# Antibody variants against a Caenorhabditis briggsae T20D4.11-like protein

The target was the T20D4.11-like domain-containing protein from Caenorhabditis briggsae.

Target sequence (residues unprefixed below): MRKINTTCTDFLKCATKFKCGRTRKDVEEINKAVTLCDFHAFHLSPGWLDCVEKLDTTCVREWDPFPDLEGTEEENTVKQKEACRNFFGKDNCMEKEMLDMCSLDLWEDIRKHYLATNKVIKACDFD

Starting Fv (heavy chain H: and light chain L:, each numbered sequentially): VH: QVQLKQSGPGLVQPGGSLSITCTVSGFSLTSYGVHWVRQSPGKGLEWLGVIFMYDTIKYNTPFTSRLSINKDNSKSQVFFKMNSLQSNDTAIYYCARSDYRNPHVMEYWGQGTLVTVSA VL: DIQMTQSPVILSVSPGERVSFSCRASQSISNQLHWYQQRTNGSPRLLIKYATQSVSGIPSRFSGSGSGTDFTLSINSVESEDIADYYCQQSLQALLTFGAGTKLELK

This is the structural model for those sequences.
């Protein structure tokens, strides 16, 4: 985790330079890496850490929108379908609990980061 | 105009129960939490608990066995009930509405309800 | 539990003076510190949220500063209507706690 965070921090400092003179496809790959690095950095932010400190429920403990897919194809397909069905927890419980216990601004940031990351890794189709 | 109006005041015998109704206007209980805080000469301001807009309820640890907070969104009322009162429960009890963006910040307060526990 | 320590217990100042109220937390609470005013026979009134953020309807002479464990509320020119008790409150933990307060009085 710390090695990845250091790499992301260094990458983000240079990302604008790397886009200059590049093809559209190269810029798209750089932007995907920026999105994933921003997602990682967000989970180290005081806003995230302060919010999670207030949450001690089954909802937050079971919340796994991007599960590890290290099983068989059948196992992974089931895992992914369930994660997408409950992307913000069962019955949208992560939204409700974060709005009650943390803040509106933090919930909006959480939602933005998770949906952006989903688009990059193409985990869930919310059409 | 945001207002929180509390029932009161109360005289309670030792071992008795306290009930306070906080009637709100100018906002919806589906959009804001309501906190309960008491104030006494011995302990100052003491947070008791909260009911949030999505019905999450939290109580301060020493009160979990004898405190109940409920609400009726359609009546714009929050109900505070505490059992087994003793003399050190004599205090002014407040309800307070949360800040819109920050649910642990108490923006608007009721007028307070003086509760006296007498022998 | 996070303990909030306010000092001094009483501040005595002349009108027009600048005054500062101190609040210290027993552990870091980042910026999760809020200030309240309570006049005699009144309910608490929110003055400053998140250490430094202004609140609508509060006079601009009130300001807040600090982060971590040490926080300050300031009034840049005290007026007679500012005679009150002042409390800090932390919101880092779900079990909210208040300081014991500082009384402001005029000489």
């Amino acid at each position: 985790m710390r090695k990845i965070n250091t790499t992301c921090t260094d990458f983000l400092k240079c990302a604008t330079k790397f886009k200059c003179g590049r093809t559209r496809k190269d810029v798209e790959e750089i932007n995907k890496a920026v999105t994933l690095c921003d997602f990682h950095a967000f989970h180290l932010s005081p806003g995230w850490l302060d919010c999670v400190e207030k949450l001690d429920t089954t909802c937050v403990r079971e919340w796994d929108p991007f599960p590890d897919l290290e099983g068989t194809e059948e196992e992974n397909t089931v895992k992914q379908k369930e994660a997408c069905r409950n992307f913000f927890g069962k019955d949208n419980c992560m939204e409700k609990e974060m709005l009650d216990m943390c803040s509106l601004d933090l919930w909006e940031d959480i939602r933005k980061h998770y949906l952006a990351t989903n688009k990059v890794i193409k985990a869930c189709d919310f059409d | 105009q945001v207002q929180l109006k509390q029932s009161g005041p109360g005289l309670v015998q030792p071992g008795g129960s306290l009930s306070i109704t906080c009637t709100v206007s100018g906002f919806s209980l589906t959009s804001y939490g309501v906190h309960w805080v008491r104030q006494s000469p011995g302990k100052g301001l003491e947070w008791l608990g909260v009911i949030f807009m999505y019905d999450t309820i939290k109580y301060n640890t020493p009160f979990t066995s004898r405190l109940s907070i409920n609400k009726d969104n359609s009546k714009s009322q929050v109900f505070f009930k505490m059992n087994s009162l003793q003399s050190n429960d004599t205090a002014i009890y407040y309800c307070a509405r949360s800040d819109y963006r920050n649910p642990h910040v108490m923006e608007y307060w009721g007028q307070g309800t003086l509760v006296t526990v007498s022998a | 539990d996070i303990q909030m320590t306010q000092s001094p217990v009483i501040l005595s100042v002349s009108p027009g003076e600048r005054v500062s109220f101190s609040c210290r937390a027993s552990q870091s609470i980042s910026n999760q510190l809020h200030w309240y005013q309570q006049r005699t026979n009144g309910s608490p009134r929110l003055l400053i949220k998140y250490a430094t953020q202004s609140v609508s309807g509060i006079p601009s002479r009130f300001s807040g500063s600090g982060s971590g464990t040490d926080f300050t509320l300031s009034i840049n020119s005290v007026e007679s209507e500012d005679i009150a008790d002042y409390y800090c409150q932390q919101s880092l933990q779900a079990l909210l706690t208040f300081g014991a307060g500082t009384k402001l009085e005029l000489k």

All structures and binding outcomes here came from computed predictions of the interface, and none was measured.

1. The first design made the change H:D55N in CDR-H2, where the aspartate only grazed D100. Predicted binding was essentially unchanged, and the starting Fv remained the baseline. The asparagine was just as marginal a contact. Removing a negative charge near an acidic target residue might seem useful, but this side chain probably lay too far out to matter.

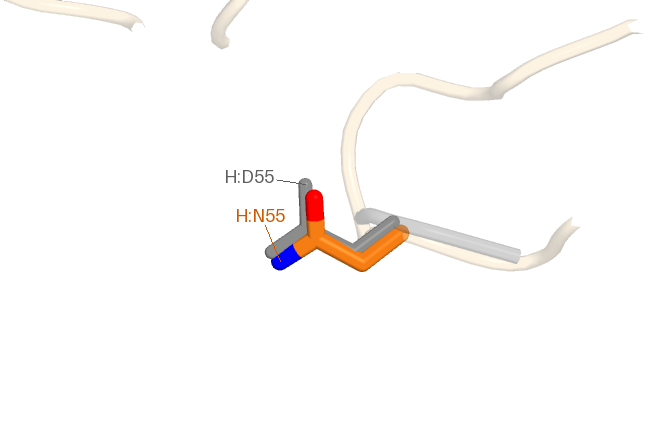
Close-up of H:D55N, with the old side chain gray and the new one orange; target residues, blue in these views, are too distant to appear here. These views use one predicted model apiece and draw its polar contacts as dashes; the discussion ignores those that don't recur across predictions.

2. H:M53N replaced a CDR-H2 methionine that rested against L99. The design was predicted to bind worse and was dropped. The asparagine lost L99 and only brushed D100, suggesting that a short polar side chain lacked the reach to do anything useful here.

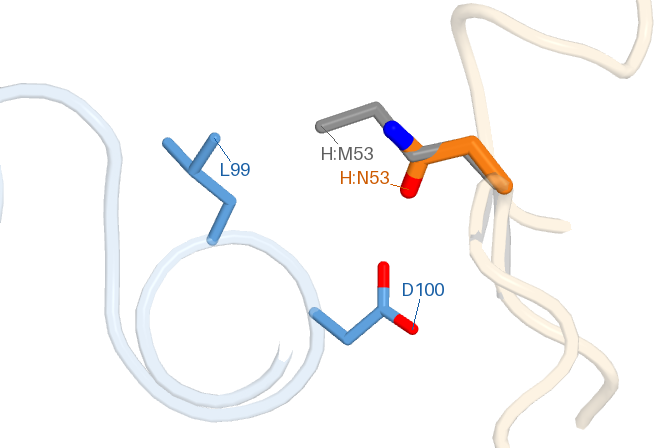
H:M53N with target residues L99 and D100.

3. H:Y54F, L:Q32W and L:L92I came together. H:Y54 had lain against K96, L99 and D100, with its backbone hydrogen-bonded to D100. In CDR-L1, L:Q32 had hydrogen-bonded to D50 and K54, while L:L92 in CDR-L3 had contacted D50 and bonded to K54 through its backbone. Computed binding fell sharply, and the baseline stood. No reliable pose emerged. A bulky tryptophan in place of a glutamine serving charged partners was a plausible culprit, but the three changes could not be separated.

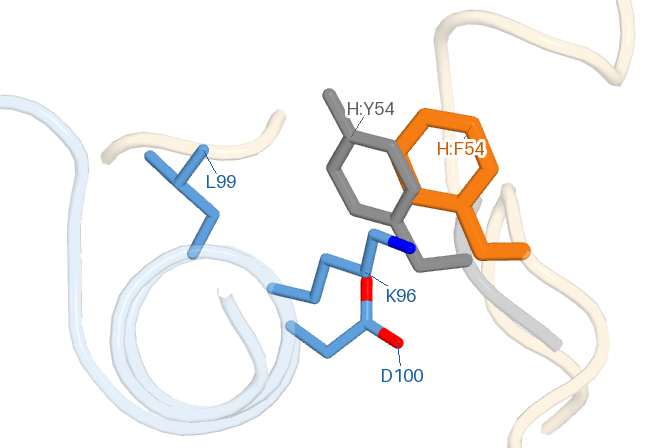
H:Y54F, laid onto the baseline pose, with target residues K96, L99 and D100.

4. The next design combined H:F52R, H:Y54S and H:P103I. H:F52 had covered D100 and M101, beside H:Y54 on K96, L99 and D100, and H:P103 in CDR-H3 had nestled against D100, C102 and S103. Predicted affinity was far lower, so none was kept. The complex could not be modelled with confidence. Two aromatic rings and a proline had been removed from around the same helical segment, and any of those losses might have been responsible.

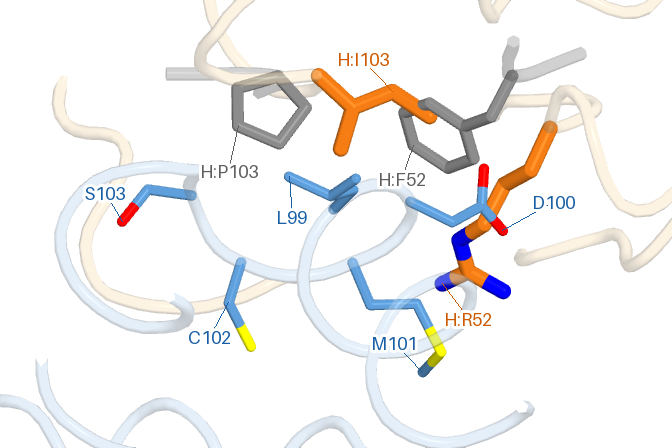
H:P103I and H:F52R with target residues L99, D100, M101, C102 and S103.

5. L:S30Y put a large ring in place of a CDR-L1 serine that hydrogen-bonded to D50. It was expected neither to help nor to hurt, and the serine stayed. The tyrosine reached P46, but the serine's bond to D50 disappeared, as did the one from L:Q32. Either the gain offset the losses or these contacts counted for little.

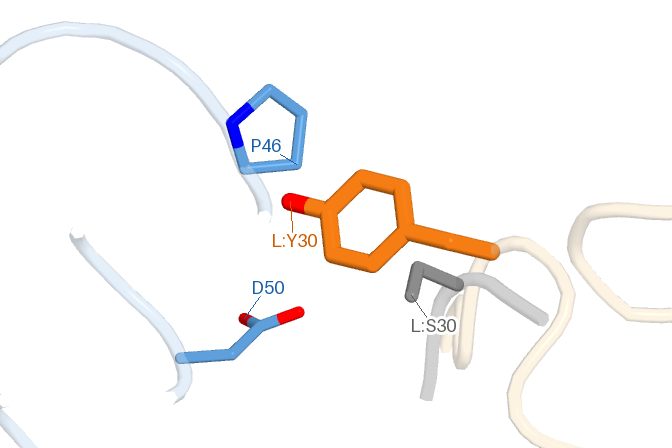
L:S30Y with target residues P46 and D50.

6. H:P103I was then made alone, replacing the proline that sat against D100, C102 and S103. This was predicted to weaken binding severely and was discarded. Again there was no dependable pose, so this change could by itself have accounted for design 4. Proline is compact and restricts the backbone, and a branched isoleucine may have crowded the target or altered the shape of CDR-H3.

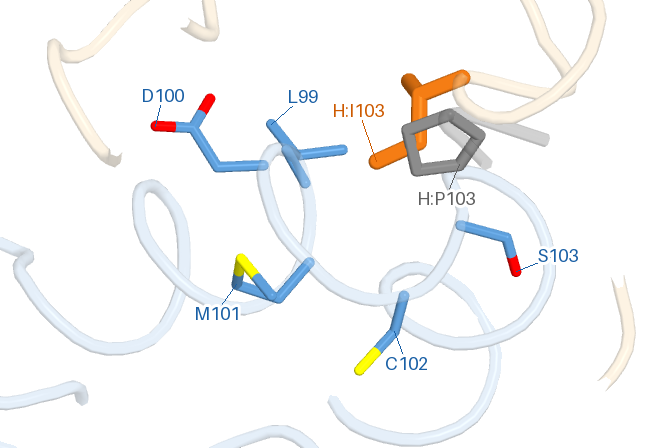
H:P103I with target residues L99, D100, M101, C102 and S103.

7. H:F52I exchanged the ring over D100 and M101 for an aliphatic side chain. The design was predicted to bind much worse, leaving the baseline in place. Its position on the target was uncertain. Hydrophobicity alone was apparently insufficient, and the size and flat face of phenylalanine probably mattered, since aromatic rings pair well with methionine.

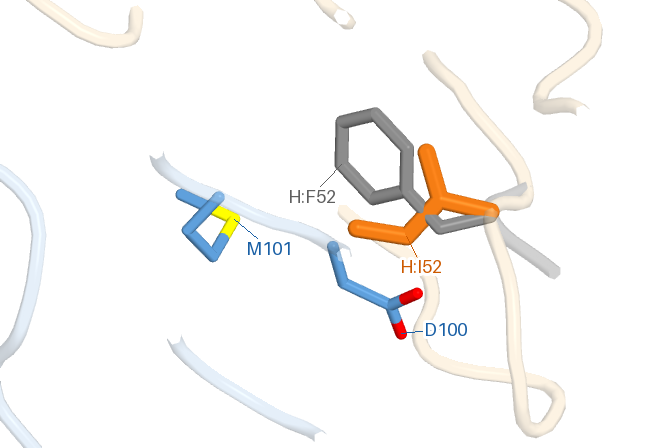
H:F52I, laid onto the baseline pose, with target residues D100 and M101.

8. L:S30G removed the serine side chain that bonded to D50. Computed binding hardly moved, and the change was not adopted. Glycine made no lasting contact with the target. Together with design 5, this suggested that the serine's hydrogen bond was dispensable.

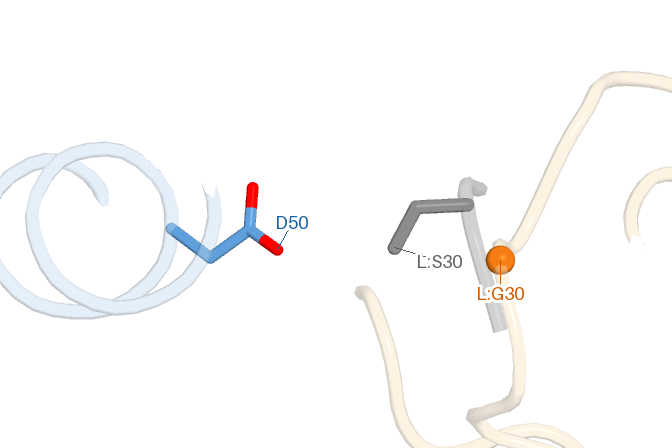
L:S30G with target residue D50.

9. H:F52W, H:Y54D and H:Y100R altered the rings lying on D100 and M101, on K96, L99 and D100, and on L104, respectively. The combination was expected to hurt badly and was set aside. It gave no trustworthy pose. Tryptophan may have been too large, aspartate may have been repelled by D100, or arginine may have covered L104 poorly, but this design could not distinguish among those possibilities.

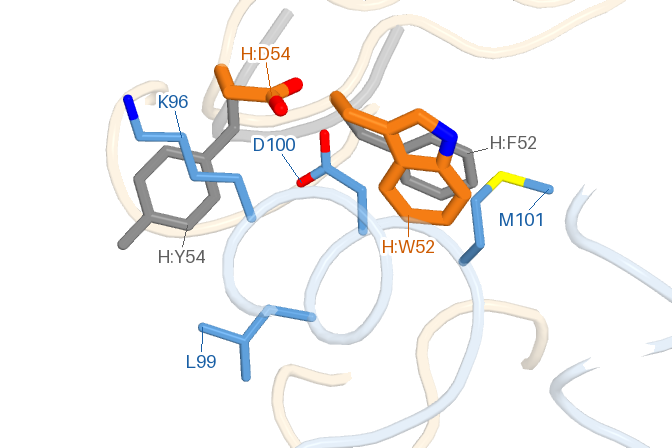
H:Y54D and H:F52W, laid onto the baseline pose, with target residues K96, L99, D100 and M101.

10. H:Y54K, H:R101Y and L:S30R followed. H:Y54 had spanned K96, L99 and D100, and L:S30 had bonded to D50. In CDR-H3, H:R101 had leaned on L104, shared a backbone-to-backbone hydrogen bond with it and formed a salt bridge with D105. Predicted affinity dropped steeply, and the baseline was retained. No convincing complex was obtained. Lysine near K96 could have been unfavorable, although every design that replaced H:Y54 also carried other changes, so the tyrosine's own importance remained unresolved.

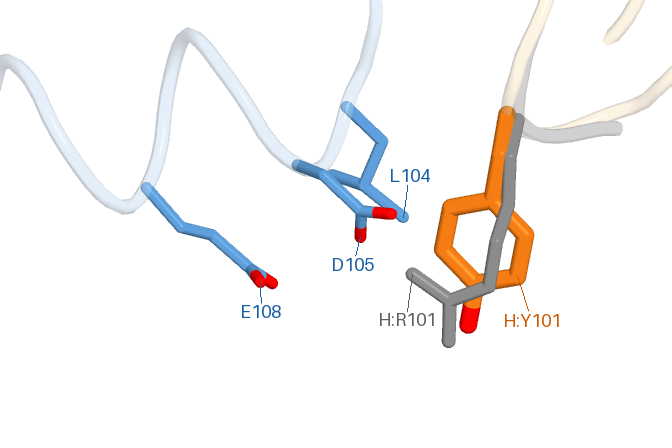
H:R101Y, laid onto the baseline pose, with target residues L104, D105 and E108.

11. H:M53R returned to the methionine resting on L99. This change was predicted to strengthen binding, and the design became the new baseline. The arginine made only glancing contact with L99 and D100, and L:Q32 lost its bond to D50, so the contacts did not explain the gain. A long, positively charged side chain may have been attracted to the acidic surface around D100, which the short, neutral asparagine could not have exploited.

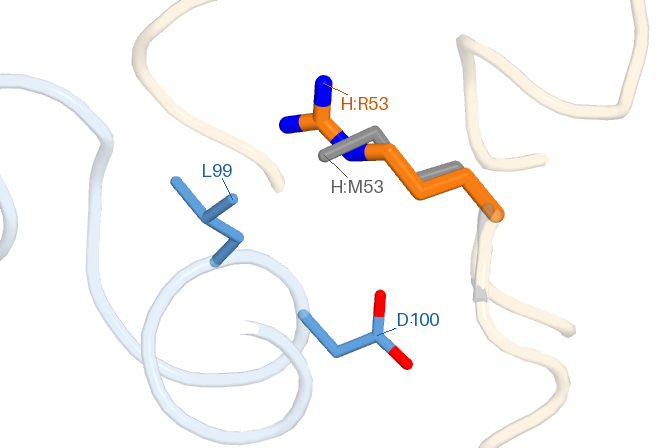
H:M53R with target residues L99 and D100.

12. H:S98G in CDR-H3 was combined with L:A94Y and L:L95T in CDR-L3. Neither H:S98 nor L:L95 had held a steady target contact, and L:A94 had only skimmed K54 and M101. Computed binding went up, and all three joined H:M53R in the baseline. The tyrosine now lay against K54 and M101, while the glycine and threonine stayed off the target. H:R53 gained a hydrogen bond to the L99 backbone, and L:S30 bonded to D50. Meanwhile H:K58 left M101, and H:R101 lost a salt bridge with E108. The ring filling space beside K54 and M101 was the likeliest explanation, though the other changes could have helped by adjusting the loops.

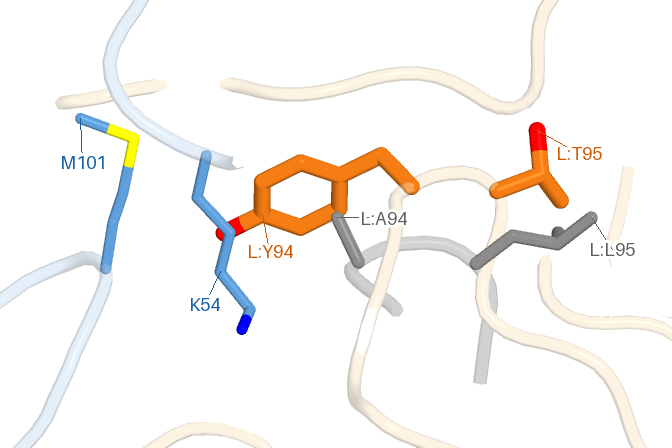
L:A94Y and L:L95T with target residues K54 and M101.

13. L:Y94H replaced the tyrosine lying against K54 and M101. Predicted affinity was lower, so the tyrosine was kept. Histidine scarcely reached either residue. H:K58 returned to M101, but the bonds from L:S30 to D50 and from the L:L92 backbone to K54 were lost. This supported a role for the larger, more hydrophobic ring, which presumably better suited methionine and the aliphatic stem of lysine.

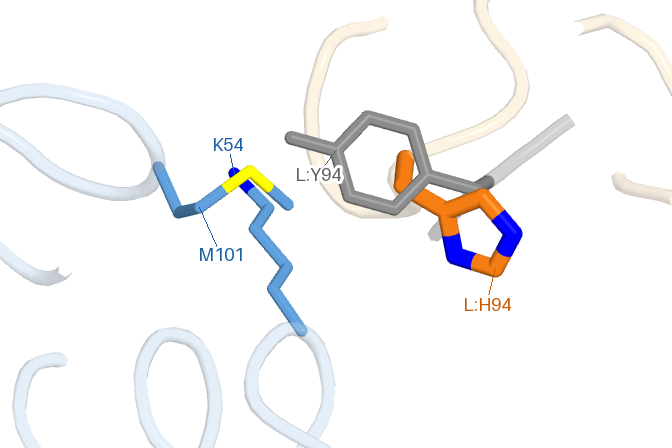
L:Y94H with target residues K54 and M101.

14. H:R101S shortened the arginine that contacted L104, bonded to its backbone and paired with D105. The design was predicted to bind about as well, and the baseline was unchanged. Serine preserved both interactions with L104 but gave up the salt bridge, and L:S30 lost its bond to D50. The charge pair therefore seemed to add little.

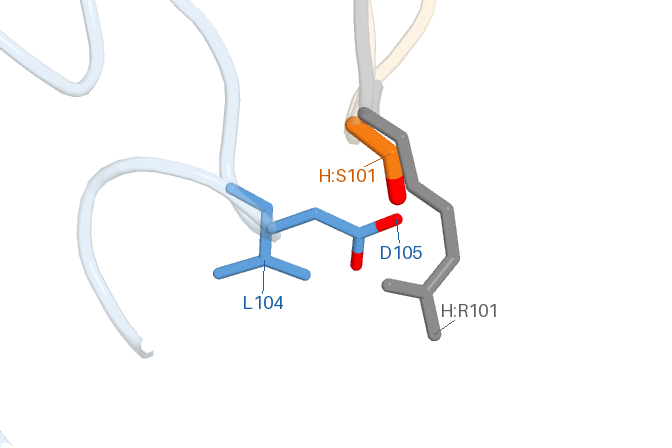
H:R101S with target residues L104 and D105.

15. L:S91G changed a CDR-L3 serine whose backbone hydrogen-bonded to K54. Computed binding stayed roughly level, and the change was not carried forward. Glycine was left at the margin of K54, and the L:S30 bond to D50 was again absent. Neither bond appeared essential.

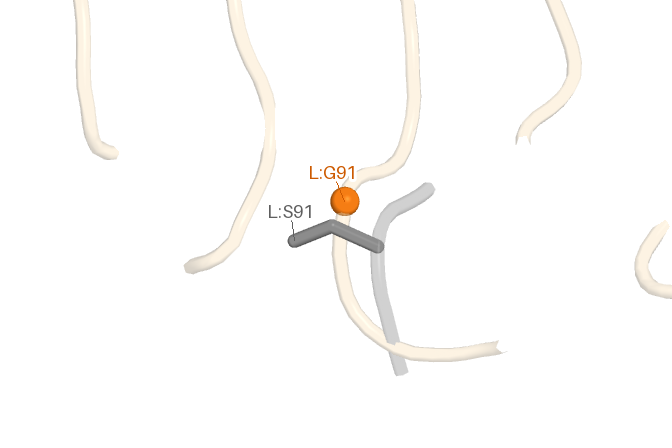
Close-up of L:S91G, with no target residue near enough to be drawn.

The best overall was design 12, carrying H:M53R, H:S98G, L:A94Y and L:L95T. It was predicted to bind far better than the starting Fv, with a confidently modelled interface.

Final sequence: VH: QVQLKQSGPGLVQPGGSLSITCTVSGFSLTSYGVHWVRQSPGKGLEWLGVIFRYDTIKYNTPFTSRLSINKDNSKSQVFFKMNSLQSNDTAIYYCARGDYRNPHVMEYWGQGTLVTVSA VL: DIQMTQSPVILSVSPGERVSFSCRASQSISNQLHWYQQRTNGSPRLLIKYATQSVSGIPSRFSGSGSGTDFTLSINSVESEDIADYYCQQSLQYTLTFGAGTKLELK

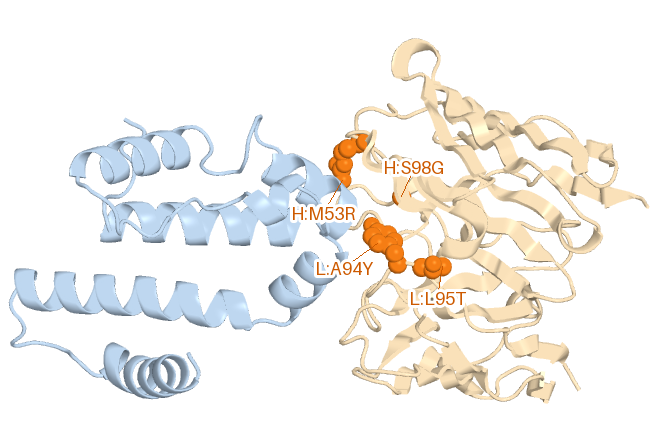
The whole final complex, with the target pale blue, the binder pale orange and side chains that differ from the start shown as orange spheres.

The predictions favored a binder that fitted closely around the mostly helical stretch from K96 to D105. The clearest preferences were phenylalanine at H:52 over D100 and M101 and proline at H:103 against D100 and C102. Arginine at H:53, near L99 and D100, outdid methionine, while tyrosine at L:94 covered K54 and M101 better than histidine. H:Y54, H:T56, H:Y100 and H:H104 completed this surface, and L:Q32, L:L92 and L:Q93 reached D50, K54 and E53, although none of these was tested alone.

There was latitude at H:55, L:30 and L:91, and at H:101, where serine kept the contact with L104. The predictions argued against isoleucine at H:52 or H:103, a short amide at H:53, a smaller polar ring at L:94, and replacing several central contact residues at once.